Target, the head decoration protein from Coriobacteriia (possibly one domain of it): MAFNKTEKYGSSENVLESEVGLVVKTRQATQEIADSGTKVLKAGTLFKDDTYAKQSDTVSKHPNTEGWFEIVDGEFVKSADKDPVPGKDYYKQTKAAAPVGVVLEDYDMKDYGAYPVAVVVQGRVKASKVSAEAAKAKDTLAKQGLYLV

Starting design, a 67-residue minibinder: GIEIVTEIKEDENTYYIEVYYRRRGREGERGATVESEVPKSNPEALLPYIRIALRILRRIIRRLRRQ

This is the structural model for those sequences.
Amino acid sequence: MAFNKTEKYGSSENVLESEVGLVVKTRQATQEIADSGTKVLKAGTLFKDDTYAKQSDTVSKHPNTEGWFEIVDGEFVKSADKDPVPGKDYYKQTKAAAPVGVVLEDYDMKDYGAYPVAVVVQGRVKASKVSAEAAKAKDTLAKQGLYLV
Amino acid sequence: GIEIVTEIKEDENTYYIEVYYRRRGREGERGATVESEVPKSNPEALLPYIRIALRILRRIIRRLRRQ
């Protein structure tokens, strides 16, 4: 009775419709792309690179209330500053306008850090297995050779 | 059968890793491809990225054998 019978449950790995013409890229990702509650990045999620836009000094705002980022030891982290510090740079986390592709498999990101994630950039993926955001990007993805079918 | 090929190229700042399969005897053929870039500032990530690419490709190959 001690044998595990659930070892063959595959669900997220079925996003691929075909392996013909398949190109996958690895990308660095952090927890912010994952579900905020479960910390899981689900297969089929539309992947866009995080970018950081330097904030102008035109408005006196509370950086931690605005959710702004700062650089600490070469990494972007959320600022804890209540008031802007003169001479200090703050950044708004944004996503690149162009998507990279769709996430190939689930990633458990409960520990903070950089994760190498697999992103399908060309090929055929099942439309029923992608996120609503990825489905809305169907035409853009098709231009790069990634088809939702 | 199928063989897995790993190619590593580099420029001044980056390792470029390509892992793909091909049928044995088909030297110009490329099947599904996994591409990775590893900055030379973090060279200890090279082997982990190759292992990830191999894991992904082996999973893809298993799906091919079921067809």

The site combined an exposed strand of the target with the surface beside it. In the starting design, the binder's third strand ran along that strand, with backbone hydrogen bonds from binder Thr33 and Glu35 to target Leu22, Val24 and Thr26. The binder's helix lay alongside, placing Tyr49, Ile52 and Ile56 against target Thr26, Pro116 and Ala118. Further along, binder Arg55 and Arg59 formed salt bridges with target Glu105, while binder Ile60, Arg63 and Leu64 met target Glu19.

All the structures and binding effects described here came from computer prediction, with none measured in a laboratory.

## Variant 1: position 60

With arginine in place of Ile60 in the binder's helix, predicted affinity decreased sharply from that of the starting design. Isoleucine had packed against target Glu19, so a positive charge might have seemed a natural partner, but the variant had no reliable bound pose. One inference is that this spot needed nonpolar packing more than another charge. The starting design remained the running best.

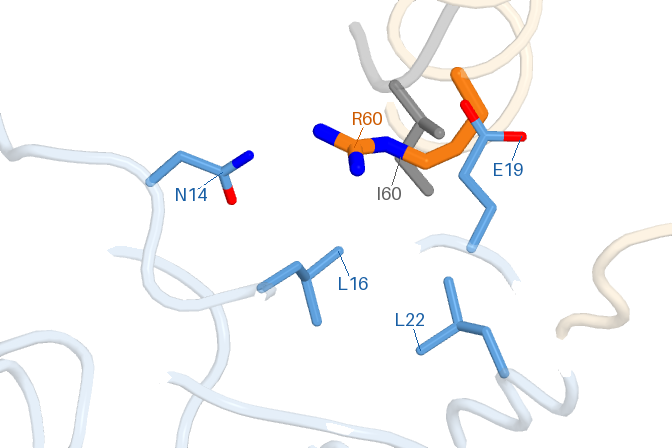
Arginine in place of binder Ile60 near target Leu16, Glu19 and Leu22, with the old side chain in gray, the new one in orange and target residues in blue. These views use one predicted model apiece and draw its polar contacts as dashes; the text follows the consensus of the predictions, so the two can differ.

## Variant 2: position 12

Aspartate in place of Glu12 was predicted to be tolerated, scoring about level with the running best. Neither residue made a lasting contact with the target from this binder loop, and the mutation kept the negative charge. It was not carried forward.

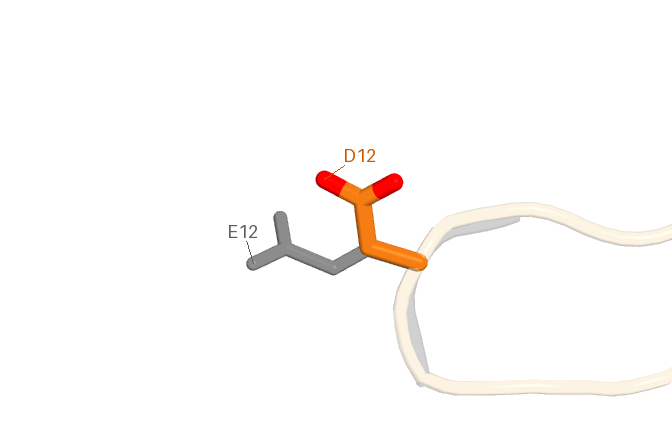
Aspartate in place of binder Glu12, with no target residue close enough to be drawn.

## Variant 3: positions 32, 37 and 52

Phenylalanine in place of Ala32, asparagine in place of Glu37 and tryptophan in place of Ile52 together scored far below the running best. Binder Ala32 had rested on target Leu22 and binder Ile52 on target Pro116, whereas binder Glu37 had no regular partner. Large rings at those contact points may have crowded the interface. However, no dependable pose emerged, and the blame could not be divided among the mutations.

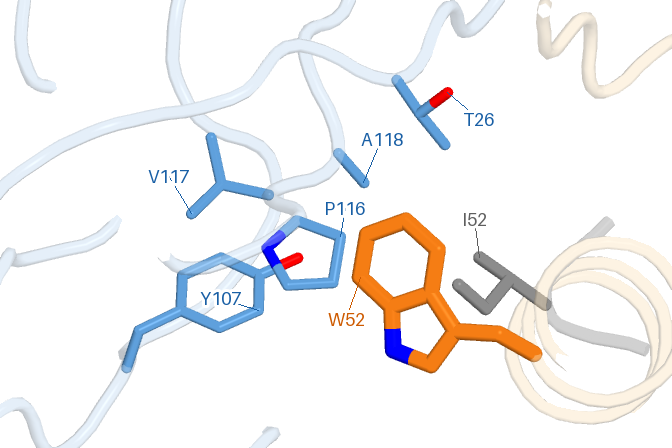
Tryptophan in place of binder Ile52, near target Thr26, Tyr107, Pro116 and Ala118.

## Variant 4: positions 32 and 64

Predicted binding was much weaker with leucine in place of Ala32 and arginine in place of Leu64. The first mutation enlarged a strand residue lying against target Leu22, and the second put a charge where the helix had packed on target Glu19. The complex could not be modelled with confidence. Either crowding or lost nonpolar contact could have been responsible, and neither mutation was kept.

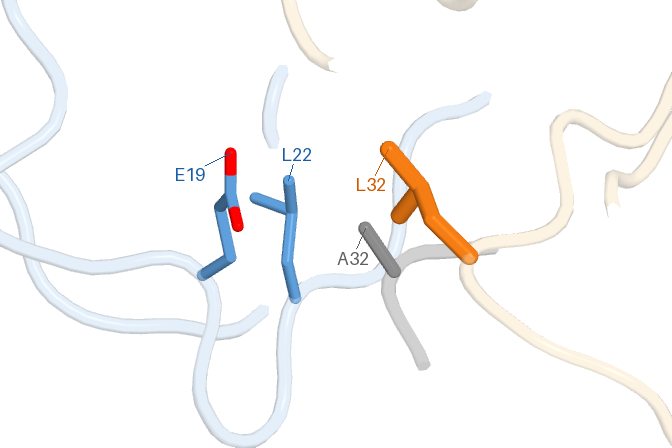
Leucine in place of binder Ala32, beside target Glu19 and Leu22.

## Variant 5: positions 32, 35 and 60

The combination of isoleucine in place of Ala32, tryptophan in place of Glu35 and arginine in place of Ile60 was predicted to be highly damaging. The binder again lacked a credible placement. Its Glu35 had lain across target Val23 and Lys25, in the middle of the strand pairing. Because arginine at position 60 had already caused a large drop alone, this variant said little about the two strand mutations, and all three were dropped.

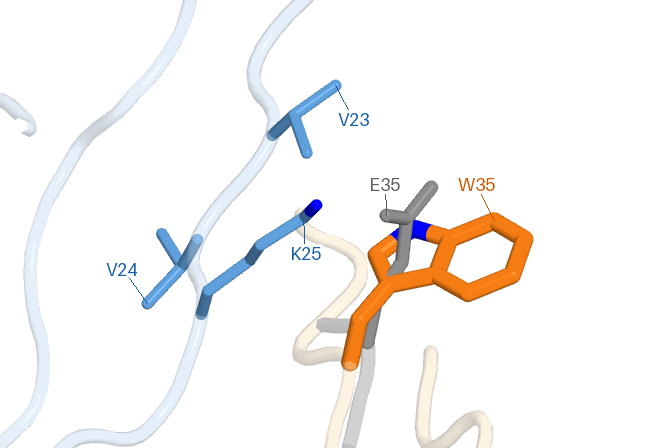
Tryptophan in place of binder Glu35, alongside target Val23, Val24 and Lys25.

## Variant 6: positions 34 and 35

Alanine in place of Val34, together with aspartate in place of Glu35, brought a large decrease in predicted affinity. Binder Val34 had packed on target Val24, and binder Glu35 on target Val23 and Lys25. Both replacements were shorter and less inclined to form a strand, which may explain why no trustworthy pose was found. The starting design stayed the running best.

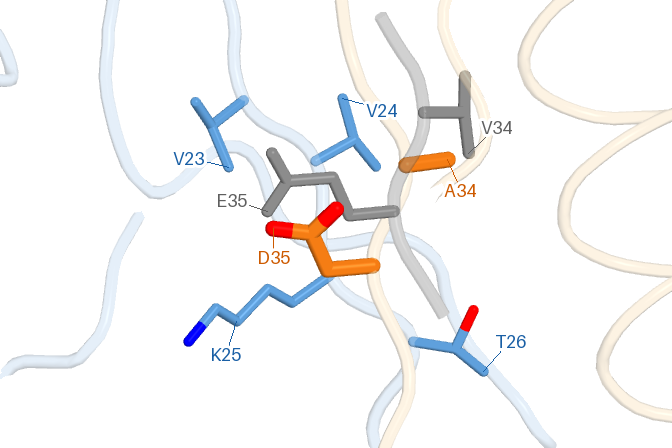
Alanine in place of binder Val34 and aspartate in place of binder Glu35, opposite target Val23 through Thr26.

## Variant 7: positions 37 and 60

With threonine in place of Glu37 and methionine in place of Ile60, predicted affinity increased. Binder position 37 had no persistent target contact before or after. Methionine kept isoleucine's contact with target Glu19 and also reached target Leu22, as suits a longer, flexible, nonpolar side chain.

The pose shifted as well. Binder Tyr49 gained packing on target Arg27 and a hydrogen bond to the backbone of target Gln28, and binder Ile56 met target Leu104, while binder Leu64 loosened from target Glu19. Methionine offered the more visible explanation, although threonine favors strands and may have contributed. Both mutations entered the new running best.

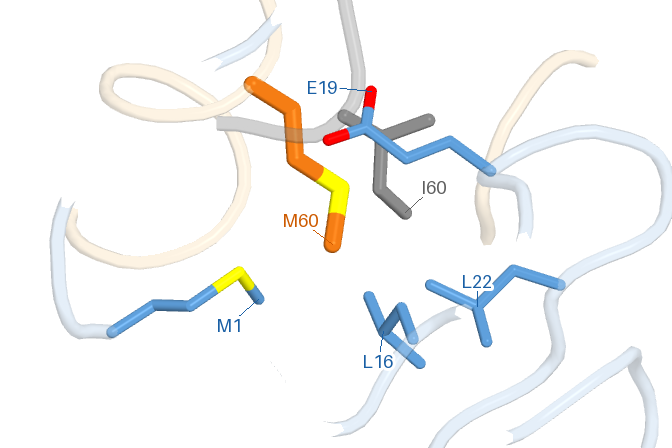
Methionine in place of binder Ile60, among target Met1, Leu16, Glu19 and Leu22.

## Variant 8: positions 63 and 64

A variant with phenylalanine in place of Arg63 and tyrosine in place of Leu64 scored well below the running best. Binder position 63 exchanged its salt bridge to target Glu19 for packing on target Leu16 and Glu19. The tyrosine, like the leucine before it, only grazed target Glu19.

Binder Arg59 gained contact with target Leu104, but binder Met60 lost target Glu19, and binder Tyr49 lost its contacts with target Arg27 and Gln28. Two adjacent rings may have disturbed how the helix sat. The pair was discarded.

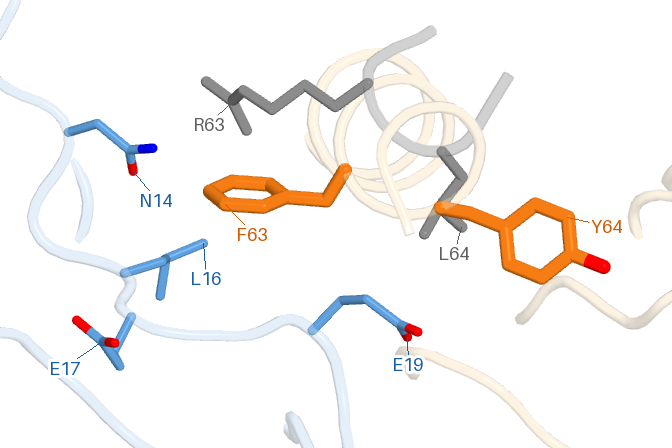
Phenylalanine in place of binder Arg63 and tyrosine in place of binder Leu64, near target Asn14, Leu16 and Glu19.

## Variant 9: position 35

Aspartate in place of Glu35, this time alone, made predicted binding far weaker and was not kept. No convincing pose remained, even though the charge was unchanged. Glutamate's extra methylene probably helped it lie across target Val23 and Lys25. Aspartate's poor fit to strands may also have undermined the backbone hydrogen bonds to target Val24 and Thr26.

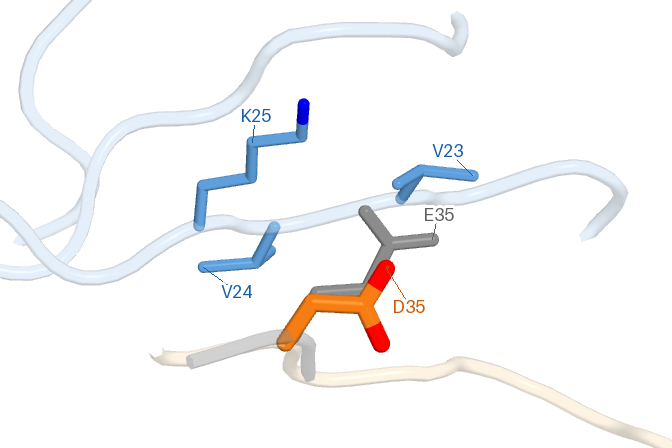
Aspartate in place of binder Glu35, facing target Val23, Val24 and Lys25.

## Variant 10: positions 35 and 41

Glutamine in place of Glu35 and glycine in place of Ser41 were jointly predicted to be very damaging. Glutamine preserved the packing on target Val23 and Lys25 and the backbone hydrogen bonds, and binder loop position 41 had no stable target contact either way. Only the contact between binder Tyr49 and target Arg27 disappeared, which hardly explained so large a drop. Lost charge near target Lys25 or a more flexible loop might have mattered. The running best was unchanged.

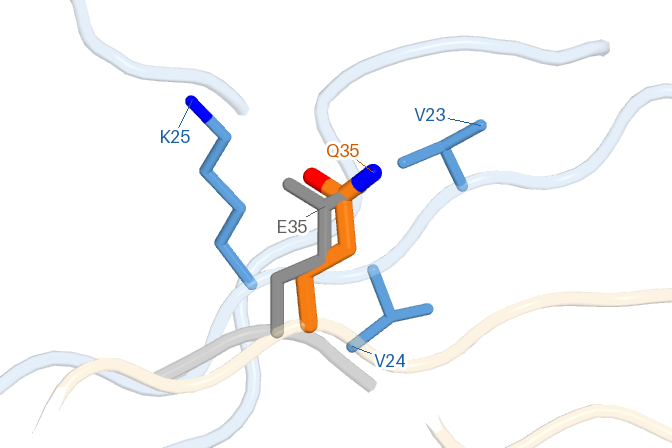
Glutamine in place of binder Glu35, next to target Val23, Val24 and Lys25.

## Variant 11: position 34

Predicted affinity decreased steeply with aspartate in place of Val34. In the running best, this valine packed on target Val24, and the variant could not be placed reliably. The likely problem was a charged, strand-disfavoring residue against a nonpolar partner, where it would have had to shed water for little return. Valine was retained.

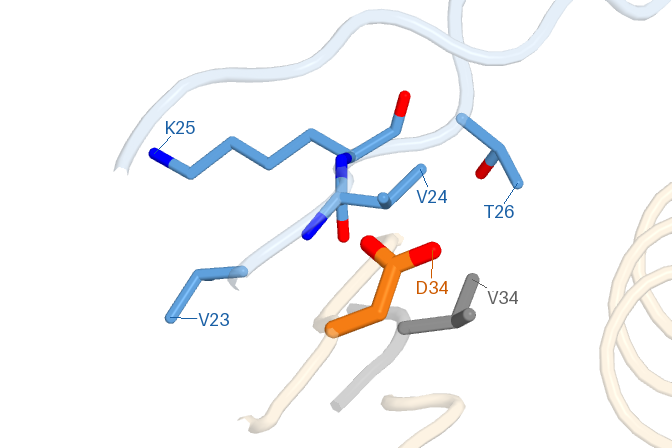
Aspartate in place of binder Val34, with the variant laid onto the earlier pose beside target Val23 through Thr26.

## Variant 12: position 59

Methionine in place of Arg59 scored above the running best. The mutation removed a salt bridge to target Glu105, and the methionine found no consistent partner, although neighboring binder Met60 gained packing on target Leu16. That indirect gain may have helped, but the contacts did not fully explain the result. The salt bridge appeared dispensable in this setting, and the variant became the running best.

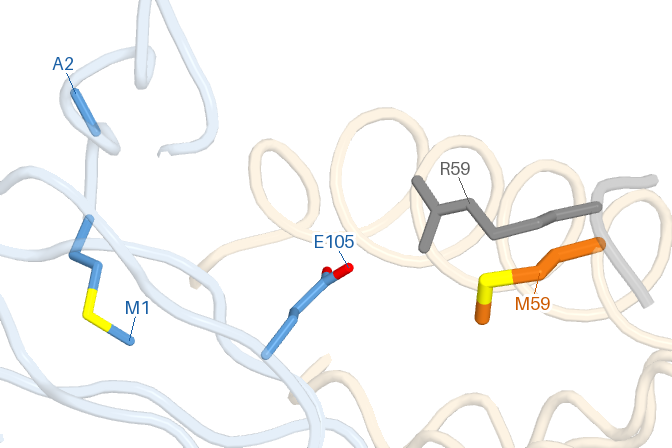
Methionine in place of binder Arg59, near target Met1, Ala2 and Glu105.

## Variant 13: position 47

With arginine in place of Leu47, predicted binding was much weaker. Neither side chain made steady contact with the target from this helix position. Nearby, however, binder Pro48 lost its packing on target Pro116, and binder Tyr49 lost target Arg27. Leucine may have supported the start of the helix within the binder's own fold, so the effect was plausibly indirect. The mutation was not kept.

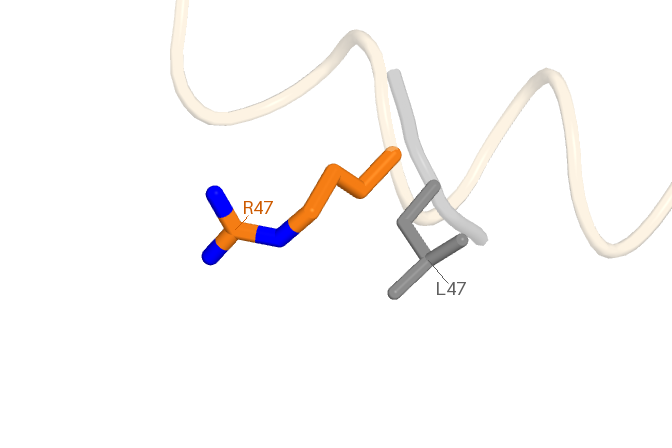
Arginine in place of binder Leu47, with no target residue near enough to appear.

## Variant 14: positions 59, 63 and 66

Arginine in place of Met59, leucine in place of Arg63 and serine in place of Arg66 were together predicted to be advantageous. The restored binder Arg59 regained its salt bridge to target Glu105 and added a hydrogen bond to the backbone of target Gly10. Binder Leu63 gave up the salt bridge to target Glu19, packed on target Asn14 and Leu16, and hydrogen-bonded to that asparagine through its own backbone. Binder Ser66 just brushed target Asn14, where arginine had made no steady contact.

The pose moved, bringing hydrogen bonds from binder Tyr21 to target Glu19 and from binder Tyr49 to target Gln28, plus packing of binder Ser36 on target Thr26. Binder Val34, Pro48 and Tyr49 lost packing on target Val24, Pro116 and Thr26, respectively.

Since removing Arg59 had helped earlier, its value may have depended on its neighbors and the pose. No single mutation could be credited, and all three passed into the running best.

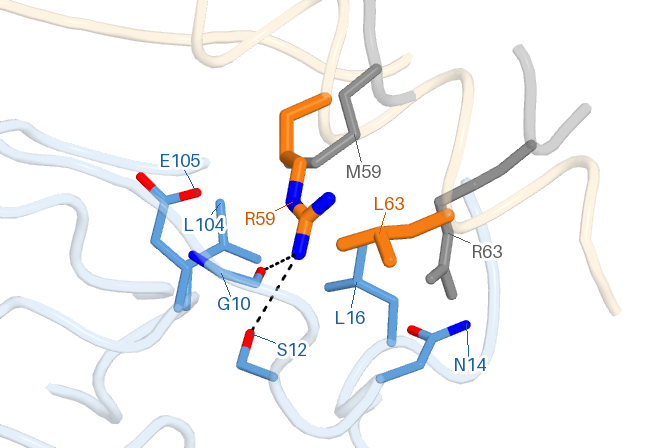
Leucine in place of binder Arg63 and arginine in place of binder Met59, with target Gly10, Asn14, Leu16 and Glu105.

## Variant 15: positions 55 and 64

Glutamine in place of Arg55, paired with phenylalanine in place of Leu64, scored far below the running best. Glutamine lost the salt bridge to target Glu105, while phenylalanine touched the same target residues as leucine had: Leu16, Ser18 and Glu19. Binder Arg65 gained a salt bridge to target Glu19, but the hydrogen bonds from binder Leu63 to target Asn14 and from binder Gln67 to the backbone of target Leu16 disappeared. The missing charge, a ring displacing the helix end, or both could have been responsible. Neither mutation was carried forward.

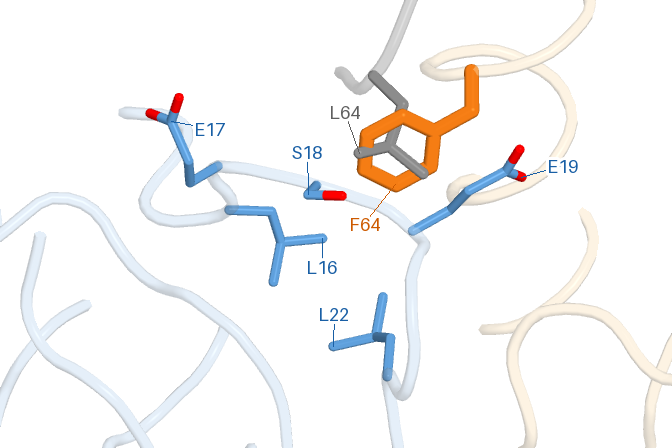
Phenylalanine in place of binder Leu64, near target Leu16, Ser18 and Glu19.

## Variant 16: positions 31, 45 and 49

Valine in place of Gly31, arginine in place of Ala45 and phenylalanine in place of Tyr49 decreased predicted affinity greatly. The glycine and alanine had made only glancing contact with target Leu22 and Met1, respectively. Binder Val31 now packed on target Val20 and paired its backbone with target Gly21, and binder Arg45 lay against target Gln28.

Phenylalanine, lacking tyrosine's hydroxyl, lost the hydrogen bond to target Gln28. It also left target Pro116 and only skimmed target Thr26. In the shifted pose, binder Met60 and Gln67 both lost target Leu16. The new contacts seemingly failed to offset these losses, and the mutations were discarded.

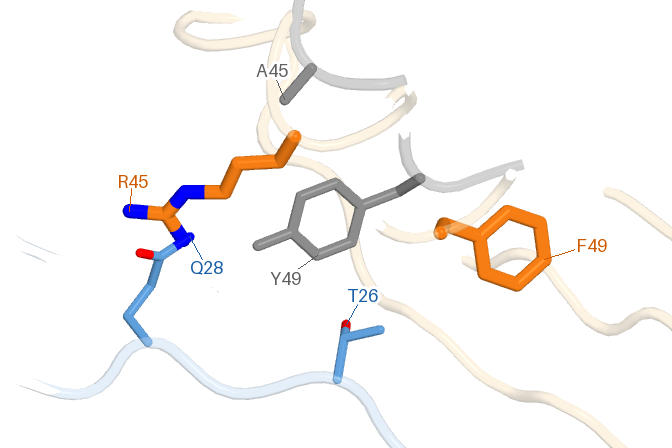
Phenylalanine in place of binder Tyr49 and arginine in place of binder Ala45, beside target Thr26 and Gln28.

## The resulting design and what the predictions favored

Variant 14 was the overall best, with this sequence: GIEIVTEIKEDENTYYIEVYYRRRGREGERGATVESTVPKSNPEALLPYIRIALRILRRMIRLLRSQ

It differed from the start by threonine in place of Glu37, methionine in place of Ile60, leucine in place of Arg63 and serine in place of Arg66. Its predicted binding was far stronger than the starting design's, and its interface was modelled with confidence.

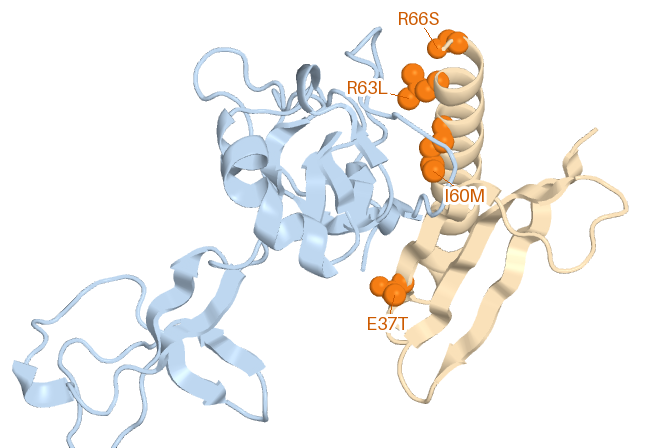
The whole final complex, with the target in pale blue, the binder in pale orange and the side chains that differ from the start as orange spheres.

The predictions favored a binder strand paired through the backbones of Thr33 and Glu35 with target Leu22, Val24 and Thr26. Around that pairing, they favored a small residue at binder position 32, a nonpolar strand former at 34, glutamate at 35 and serine at 36 hydrogen-bonding to target Thr26.

On the binder's helix, the preferred arrangement had Tyr49 hydrogen-bonding to target Gln28, with Pro48, Ile52 and Ile56 covering target Phe3, Pro116 and Ala118. Binder Arg55 and Arg59 faced target Glu105, though Arg59 was not always beneficial. Aliphatic side chains suited the far end, where binder Met60, Leu63 and Leu64 gathered around target Leu16, and the methionine also reached target Leu22 and Val24. Hydrogen bonds from binder Tyr21 to target Glu19 and from binder Gln67 to the backbone of target Leu16 completed the interface.

The clearest things to avoid, each predicted to be very damaging alone, were aspartate at binder position 34 or 35 and arginine at 47 or 60. Larger residues at 32 and aromatic rings at 52, 63 or 64 also appeared only in low-scoring variants, but always alongside other mutations, so the case against them was less certain.